Antibody variants against a cyanobacterial nucleotidyl transferase domain protein

The surface we are looking at is one face of a helix, the loop that follows it, and a few neighbouring patches, including a stretch near the C terminus. It belongs to a polymerase nucleotidyl transferase domain-containing protein from Cyanobacteriota, and the binder covering it was an antibody Fv. All structures and binding effects described here were computed, and none was measured.

The target sequence: MLRWPEPHQVLRQVETWAAEQAARVPSLERVAVFGSYGRGQAGVGSDLDLLLIDAHASGSQQERLLLWPLERLPLSCDALVLTPAEHSALLAEGSRFAGELRRDVRWVWPRRS

The starting design: VH: QVQLQESGPGLVKPSETLSLTCTVSGFSDSAYIWHWVRQAPGKGLEWLGVIFFNEKTHYNTPFTSRLTISVDTSKNQFSLKLSSVTAADTAVYYCARFEPGEGYHWGQGTLVTVSS VL: EIVLTQSPDFQSVTPKEKVTITCRASQSVSKNLHWYQQKPDQSPKLLIKHASYSVSGIPSRFSGSGSGTDFTLTINSLEAEDAATYYCQQTFNFPFTFGQGTKLEIK

Predicted structure:
């Protein structure tokens, strides 16, 4: 009988996926989840929201996403791909999204030692 | 600072298994990504494979039946075994470690000669 | 497997001249193409990452360009110490691959 994957299993799969992408795209610096997975509130039917920090990202978000094979992850997934400078600028804004991101981000890769 | 050192026997007999270790010194986190690369004398660089923190591997196609890359996290060591070697496997073998934000650091390389 | 073909295989060059080395991929690698320099008896040294990005400690005379299938490494004013073998590498898909190398010698 199929079951919705446990949140910790999803987070481990995100970490593995991120490491594989870092090998392919060495400018990838960090990967986080946000939204319900970032808040620790993920359950059945939750989508996966990723934040990727890529030092050399360029172009539109749509163009950036072509580099990242999100379909290999176990759930429906959206991603935001930012350079470190773009990430810092976003967090310095007073916007609602910036506030939500500061609150909800959970870094899953690289693994802390 | 992270430093890499390859070690192992410099001479291996044909048909035997070539076995190398890459030892890491300095700071090393648990989210490791490690590659092996080799270079036959007078020839170009050849990527052999990679291992990740969860021990998942990818090997270059010609080596899928002979190559094993493994890790011993308790010793901070990464290993390569190449079975059924011939003279064509004579090369300098390099390990390389991915560092987020900086890219790959390479070891000094170690020459392995396959000869009777 | 993605094959990288470099041109030329070998080039004898005069100091201060501009040198161009090309790398052609058998299929698109986007910008996941890197350039290495290797001097005799040394480990490869990263020169250019992601087609065109400089690496700390590398002289500004080295530059890279291209995306997709066609890439170029340029040395704008060759120095004697630039005599070496140069490799391109793709990291777009596994297995990763290197070009066959371009050897530069000083006339």
């Amino acid at each position: 009988m199929l079951r919705w994957p446990e949140p910790h299993q999803v987070l481990r799969q995100v970490e593995t996926w991120a490491a594989e992408q870092a090998a392919r795209v060495p400018s990838l610096e960090r990967v986080a989840v946000f939204g319900s997975y970032g808040r620790g509130q993920a359950g059945v039917g939750s989508d996966l929201d990723l934040l990727l920090i890529d030092a050399h990202a360029s172009g539109s978000q749509q163009e950036r996403l072509l580099l990242w094979p999100l379909e290999r992850l176990p759930l429906s997934c959206d991603a935001l791909v930012l350079t470190p400078a773009e990430h810092s600028a976003l967090l310095a804004e007073g916007s609602r999204f910036a506030g939500e991101l500061r609150r909800d981000v959970r870094w899953v890769w690289p693994r802390r030692s | 600072q992270v430093q890499l050192q390859e070690s192992g026997p410099g001479l291996v007999k044909p048909s035997e298994t070539l076995s190398l270790t890459c030892t890491v010194s300095g700071f090393s986190d648990s989210a490791y990504i490690w590659h092996w690369v080799r270079q036959a004398p007078g020839k170009g660089l050849e990527w052999l494979g990679v291992i990740f923190f969860n021990e998942k591997t990818h090997y270059n196609t010609p080596f899928t039946s002979r190559l094993t890359i493994s890790v011993d996290t308790s010793k901070n060591q990464f290993s390569l075994k190449l079975s059924s070697v011939t003279a064509a496997d004579t090369a300098v073998y390099y390990c390389a470690r991915f560092e987020p934000g900086e890219g790959y650091h390479w070891g000094q390389g170690t020459l392995v000669t396959v000869s009777s | 497997e993605i094959v990288l073909t470099q041109s030329p295989d070998f080039q004898s060059v005069t100091p201060k001249e501009k040198v161009t080395i090309t790398c052609r991929a058998s299929q698109s690698v986007s910008k996941n193409l890197h350039w290495y320099q290797q001097k005799p008896d040394q480990s490869p040294k990263l020169l250019i990452k992601h087609a065109s990005y400089s690496v700390s400690g590398i002289p500004s005379r080295f530059s890279g360009s291209g995306s997709g299938t066609d890439f170029t490494l340029t040395i704008n004013s060759l120095e004697a110490e630039d005599a070496a073998t140069y490799y391109c590498q793709q990291t777009f898909n596994f297995p990763f691959t290197f070009g066959q190398g371009t050897k530069l010698e000083i006339k």

Antibody residues carry HC or LC for the heavy or light chain, and residues without a prefix are the target's. Numbering runs sequentially along each chain. Each candidate was built from the working design, the best so far, and compared with it.

The first candidate combined HC Ser28 to Gln with HC Phe52 to Ile, and it ranked far lower. HC Ser28, in CDR-H1, had only grazed Ser113, whereas HC Phe52, in CDR-H2, had lain against Ala19, Glu20 and Ala23. The new complex could not be modelled reliably. Losing the ring on the helix is a plausible cause, but the substitutions were not separated.

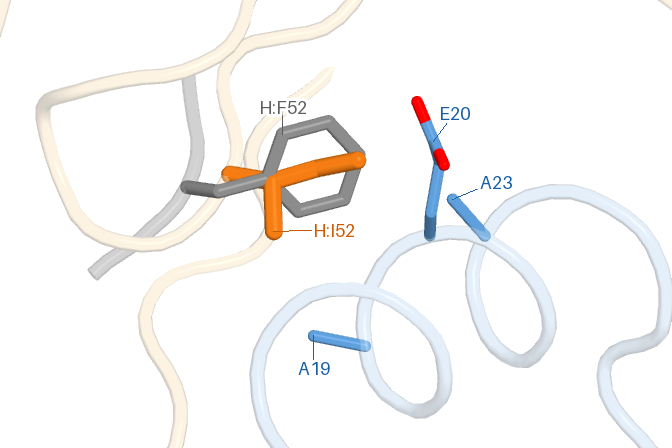
HC Phe52 to Ile, with the old side chain gray, the new one orange, and target residues Ala19, Glu20 and Ala23 blue. Throughout, dashed lines are the polar contacts of just the one model drawn; the discussion ignores those that don't recur across predictions.

HC Ala31 to Met together with HC Pro100 to Tyr was far inferior by the score. Both original residues had touched Pro110, and HC Pro100, in CDR-H3, had also met Trp109. No dependable placement emerged for this candidate. Perhaps one or both larger side chains did not fit.

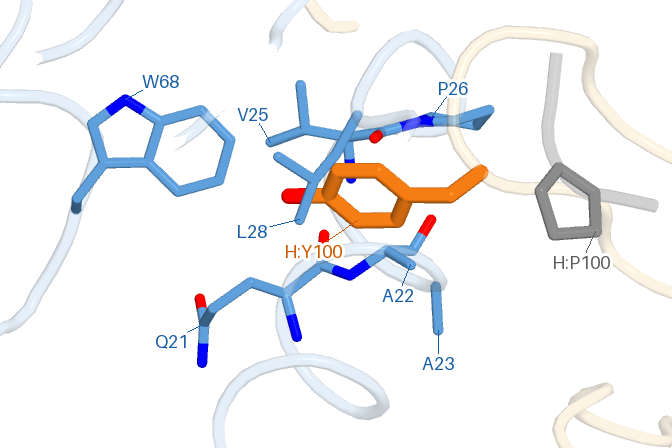
HC Pro100 to Tyr, overlaid on the earlier pose, with Gln21, Ala22, Ala23, Val25, Pro26, Leu28 and Trp68.

HC Ser30 to Asp ranked about level with the working design. This CDR-H1 serine had brushed Arg111, Arg112 and Ser113. Aspartate formed a salt bridge with Arg112, and HC Ile33 gained contact with Ala23. Pairing opposite charges brought no clear benefit here, so the serine stayed.

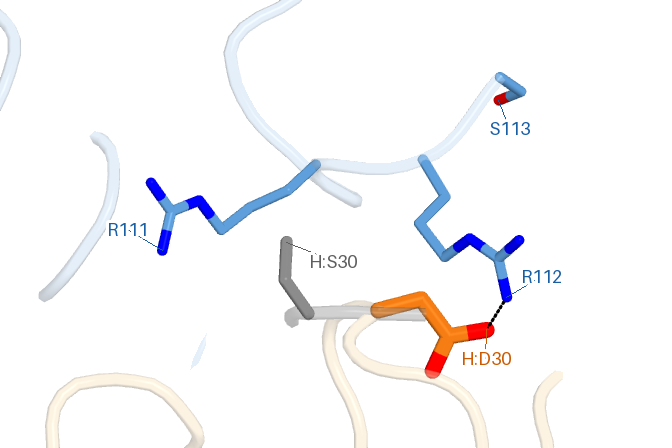
HC Ser30 to Asp beside Arg111, Arg112 and Ser113.

HC Ala31 to Ser, one position along, ranked higher. Serine kept the contact with Pro110 and added a hydrogen bond to the backbone of Arg111. Elsewhere, LC His50 gained Val25 and HC Phe53 lost Thr16. A hydroxyl probably suited this spot because it reached a backbone partner with little added bulk. This candidate became the working design.

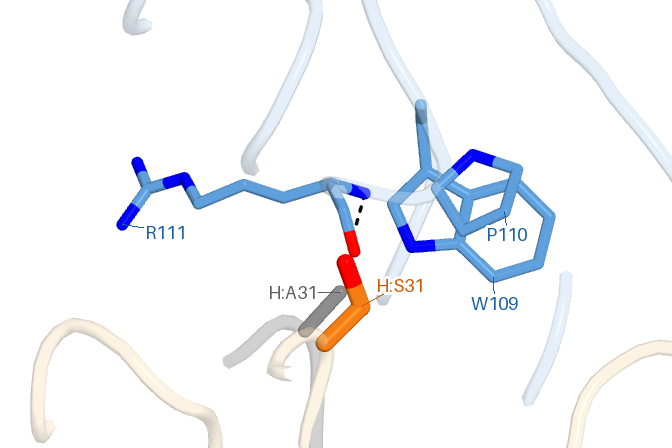
HC Ala31 to Ser with Trp109, Pro110 and Arg111.

On that background, HC Ser30 to Asp left the ranking essentially unchanged. Aspartate rested against Arg111 and Arg112, which serine had only skimmed. Trp109 picked up HC Ser31, HC Ile33 and HC Phe53 but lost HC Phe98. The rearrangement gave no evident net gain and was not kept.

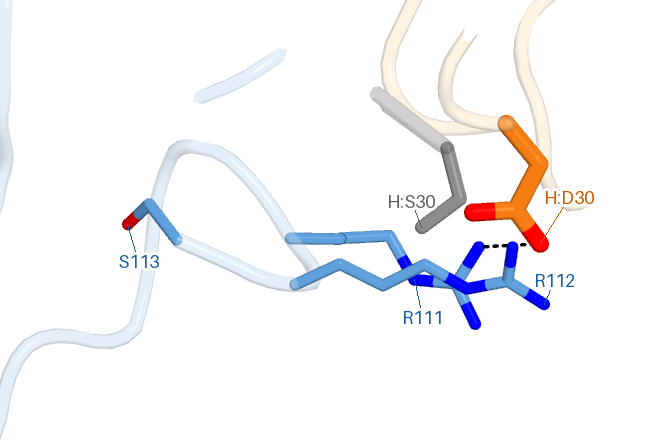
HC Ser30 to Asp near Arg111, Arg112 and Ser113.

LC Thr91 to Ile, in CDR-L3, was expected to hurt binding greatly. Threonine had lain against Arg24 and hydrogen-bonded to its backbone, and with isoleucine the antibody could not be placed with confidence. Isoleucine is larger and has no hydroxyl, so a lost bond, crowding or both may have been responsible.

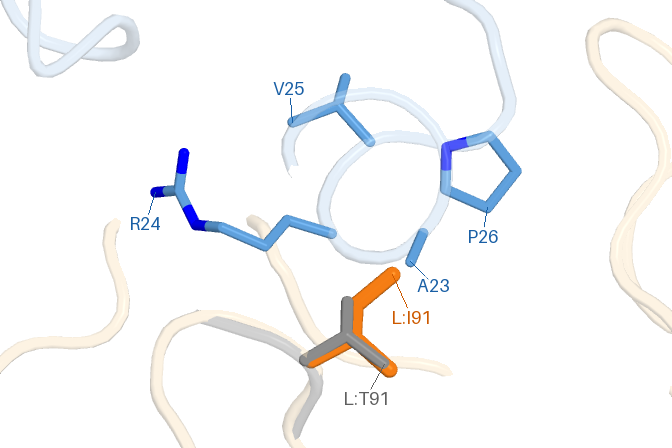
LC Thr91 to Ile, overlaid on the earlier pose, with Ala23, Arg24, Val25 and Pro26.

The next candidate paired HC His58 to Lys with LC Asn32 to Val, and it was far superior by the score. In CDR-H2, the histidine's hydrogen bond to Glu20 gave way to packing by lysine. In CDR-L1, valine only grazed Arg24, Val25 and Leu67, as asparagine had. LC Phe94 gained contact with Arg24, while HC Lys56 lost its packing against Glu20. Positive charge near that glutamate may have helped, but the contacts do not explain so large a gain or show which substitution supplied it. Both were carried forward.

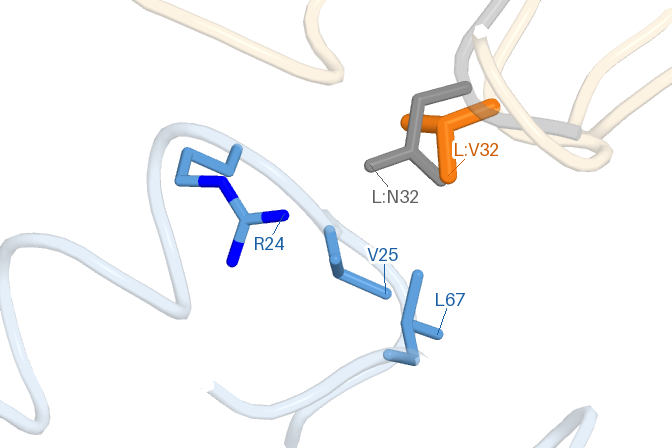
LC Asn32 to Val with Arg24, Val25 and Leu67.

HC Lys58 to Arg with LC His50 to Tyr ranked far lower. Arginine made a salt bridge with Glu20, where lysine had simply packed. In CDR-L2, tyrosine still touched Val25 and His56 but gave up the histidine's contact with Ser27, including a hydrogen bond to its backbone. Either substitution could have been at fault, and the new salt bridge did not rescue the pair.

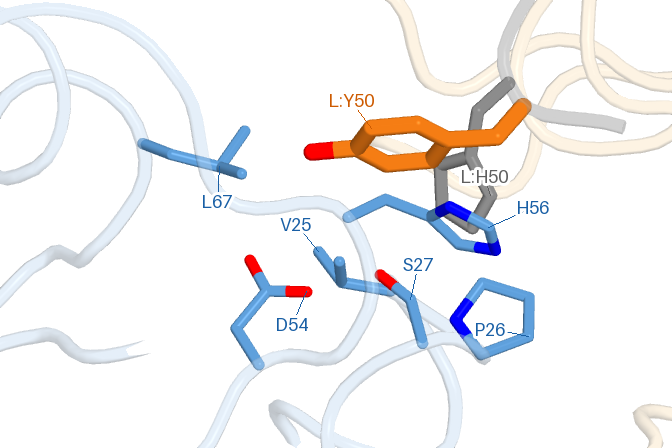
LC His50 to Tyr among Val25, Pro26, Ser27, Asp54, His56 and Leu67.

HC Asp29 to Tyr was expected neither to help nor to hurt. Aspartate had made glancing contact with Arg111 and Ser113, tyrosine just reached Ser113, and HC Phe53 lost Arg111. This CDR-H1 position seemed too peripheral to matter much, and the aspartate remained.

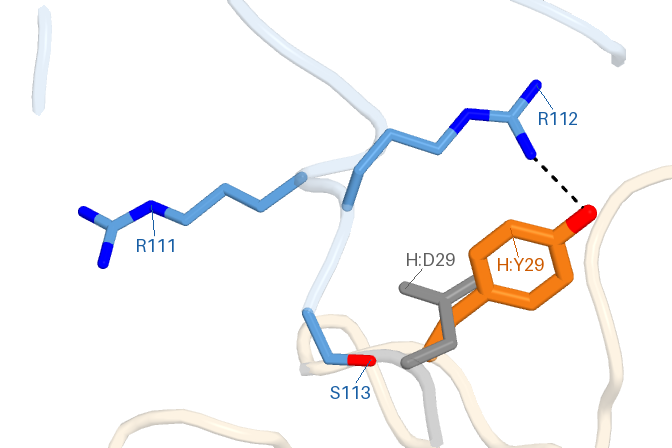
HC Asp29 to Tyr beside Arg111, Arg112 and Ser113.

HC Ile33 to Phe, also in CDR-H1, was inferior by the score. Isoleucine had sat on Ala19 and Ala23, and phenylalanine kept both while adding Ala22. These alanines offer a low, nonpolar surface, and the ring may have fitted it less well despite reaching more of it.

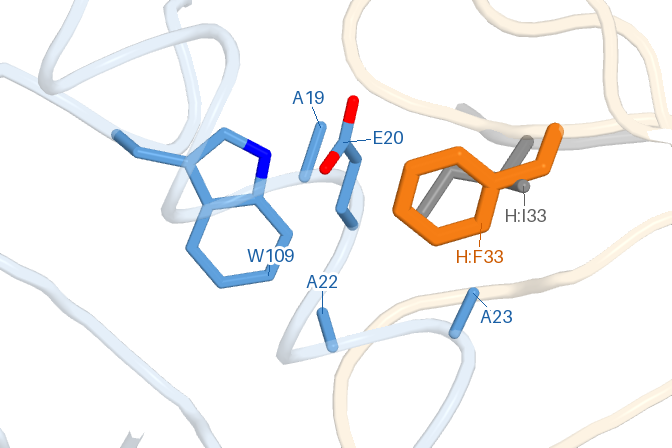
HC Ile33 to Phe with Ala19, Glu20, Ala22, Ala23 and Trp109.

HC Ile33 to Ala ranked lower too. The contacts with Ala19 and Ala23 disappeared, and nothing lasting replaced them. A methyl group was presumably too short to reach the helix, so isoleucine stayed.

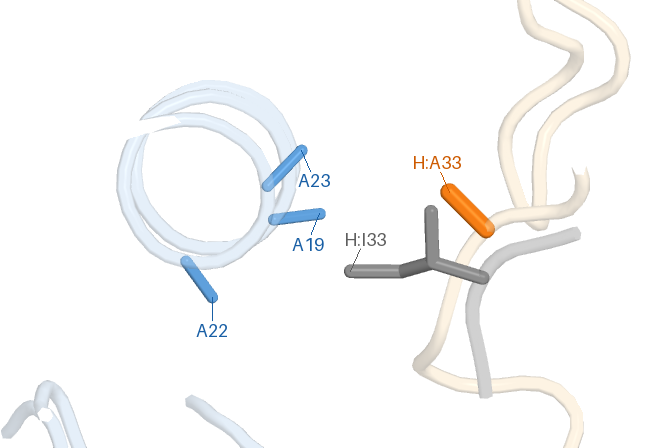
HC Ile33 to Ala facing Ala19, Ala22 and Ala23.

HC Ser30 to Asp, now in a design carrying HC Ser31, HC Lys58 and LC Val32, ranked higher. Where serine had skimmed Arg111 and Arg112, aspartate settled against Arg111 and hydrogen-bonded to it through its own backbone. HC Ser31 and HC Ile33 gained Trp109, and HC Ser31 lost Pro110. Since this substitution had twice been neutral, its benefit may depend on how the loop sits in a given background more than on charge alone. It joined the working design.

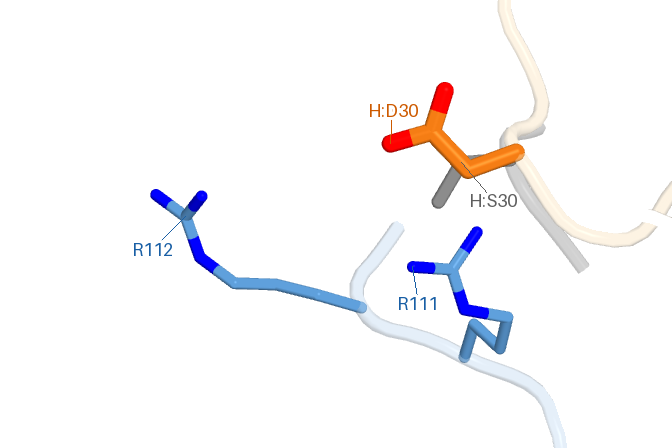
HC Ser30 to Asp with Arg111 and Arg112.

LC His50 to Tyr, this time alone, was expected to hurt. Tyrosine preserved the contacts with Val25, Pro26, Ser27 and His56, and even the bond to the Ser27 backbone, so the local contacts do not explain the result. The visible loss lay elsewhere, in the backbone hydrogen bond from HC Asp30 to Arg111.

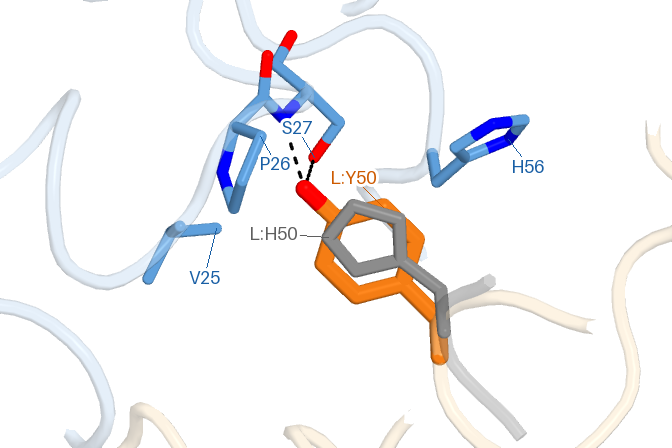
LC His50 to Tyr with Val25, Pro26, Ser27 and His56.

HC Ile33 to Met was inferior by the score. Methionine retained Ala19 and Ala23 but exchanged Trp109 for Ala22. HC Asp29 gained a salt bridge with Arg112, while HC Asp30 lost its backbone bond to Arg111. Taken with phenylalanine and alanine, this suggested that the site preferred the compact, branched shape of isoleucine.

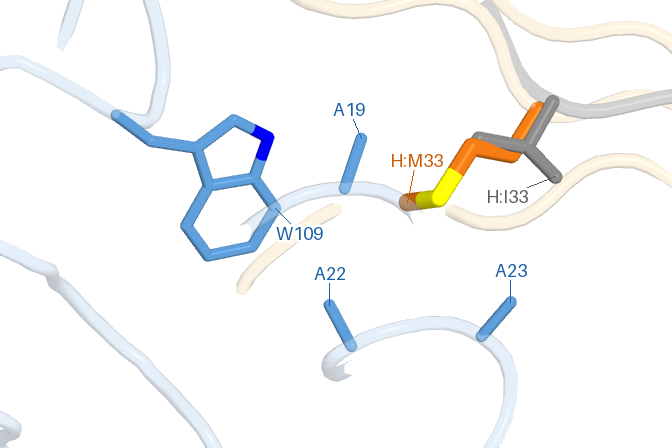
HC Ile33 to Met with Ala19, Ala22, Ala23 and Trp109.

HC Tyr104 to Asp, in CDR-H3, ranked lower. Tyrosine had hydrogen-bonded to the backbone of Ala23, whereas the shorter aspartate found no consistent partner. HC Ile33 also lost Ala19, and HC Phe98 lost Ala22 and Pro26, so the tyrosine may have helped to seat its neighbours.

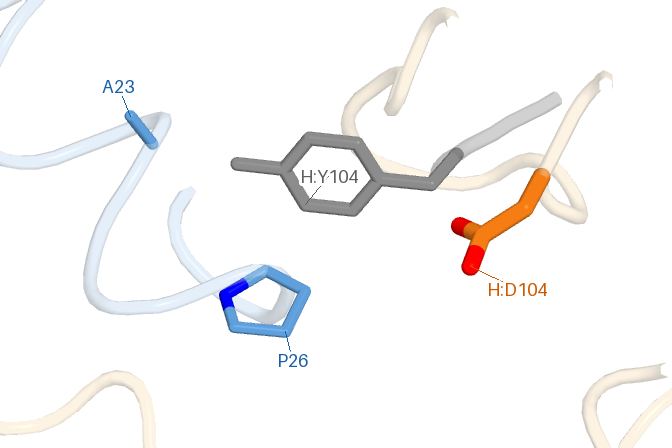
HC Tyr104 to Asp near Ala23 and Pro26.

HC Phe98 to Ser, in the same loop, was expected to hurt severely. The ring had covered Ala22 and Pro26, while serine kept no stable hold on the target. The antibody shifted, HC Asp30 lost its bond to Arg111, HC Ile33 left Trp109, and HC Phe53 left Thr16. The ring probably anchored the antibody where the helix runs into the loop.

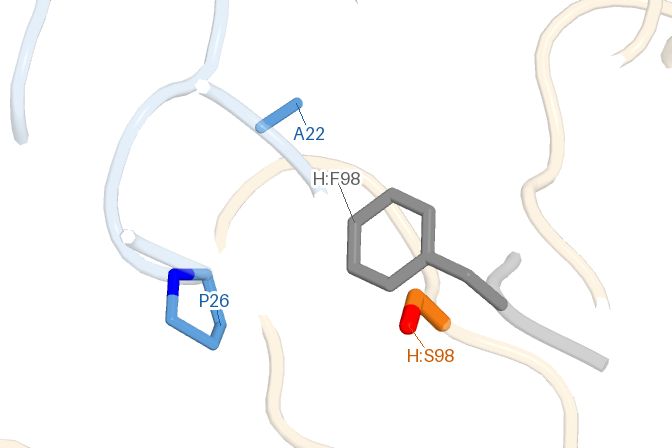
HC Phe98 to Ser with Ala22 and Pro26.

The best design of the series therefore carried HC Ser30 to Asp, HC Ala31 to Ser, HC His58 to Lys and LC Asn32 to Val. It ranked far higher than the start, and its interface was predicted with confidence.

The final design: VH: QVQLQESGPGLVKPSETLSLTCTVSGFSDDSYIWHWVRQAPGKGLEWLGVIFFNEKTKYNTPFTSRLTISVDTSKNQFSLKLSSVTAADTAVYYCARFEPGEGYHWGQGTLVTVSS VL: EIVLTQSPDFQSVTPKEKVTITCRASQSVSKVLHWYQQKPDQSPKLLIKHASYSVSGIPSRFSGSGSGTDFTLTINSLEAEDAATYYCQQTFNFPFTFGQGTKLEIK

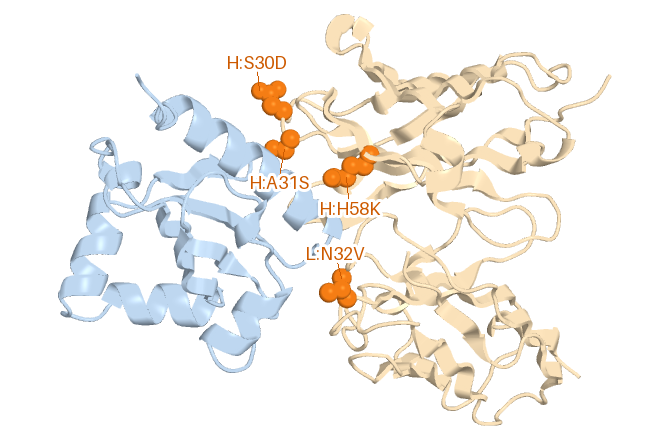
The whole final complex, with the target pale blue, the binder pale orange, and side chains that differ from the start as orange spheres.

So what does this target want from a binder? Along the helix, the predictions favored well-fitted nonpolar side chains: isoleucine at HC 33 over Ala19 and Ala23, phenylalanine at HC 98 over Ala22 and Pro26, and probably phenylalanine at HC 52. Around them, they favored hydrogen bonds to the target's backbone, from HC Ser31 to Arg111, HC Tyr104 to Ala23, LC Thr91 to Arg24 and LC His50 to Ser27. HC Lys58 and LC Val32 were favored as a pair, and HC Asp30 only once that pair was present.

The predictions went against replacing the rings at HC 98 and HC 104 with small polar residues, resizing or reshaping HC Ile33, and adding bulk at LC 50 or LC 91. They gave little reason to chase extra salt bridges, since no candidate that gained one ranked higher.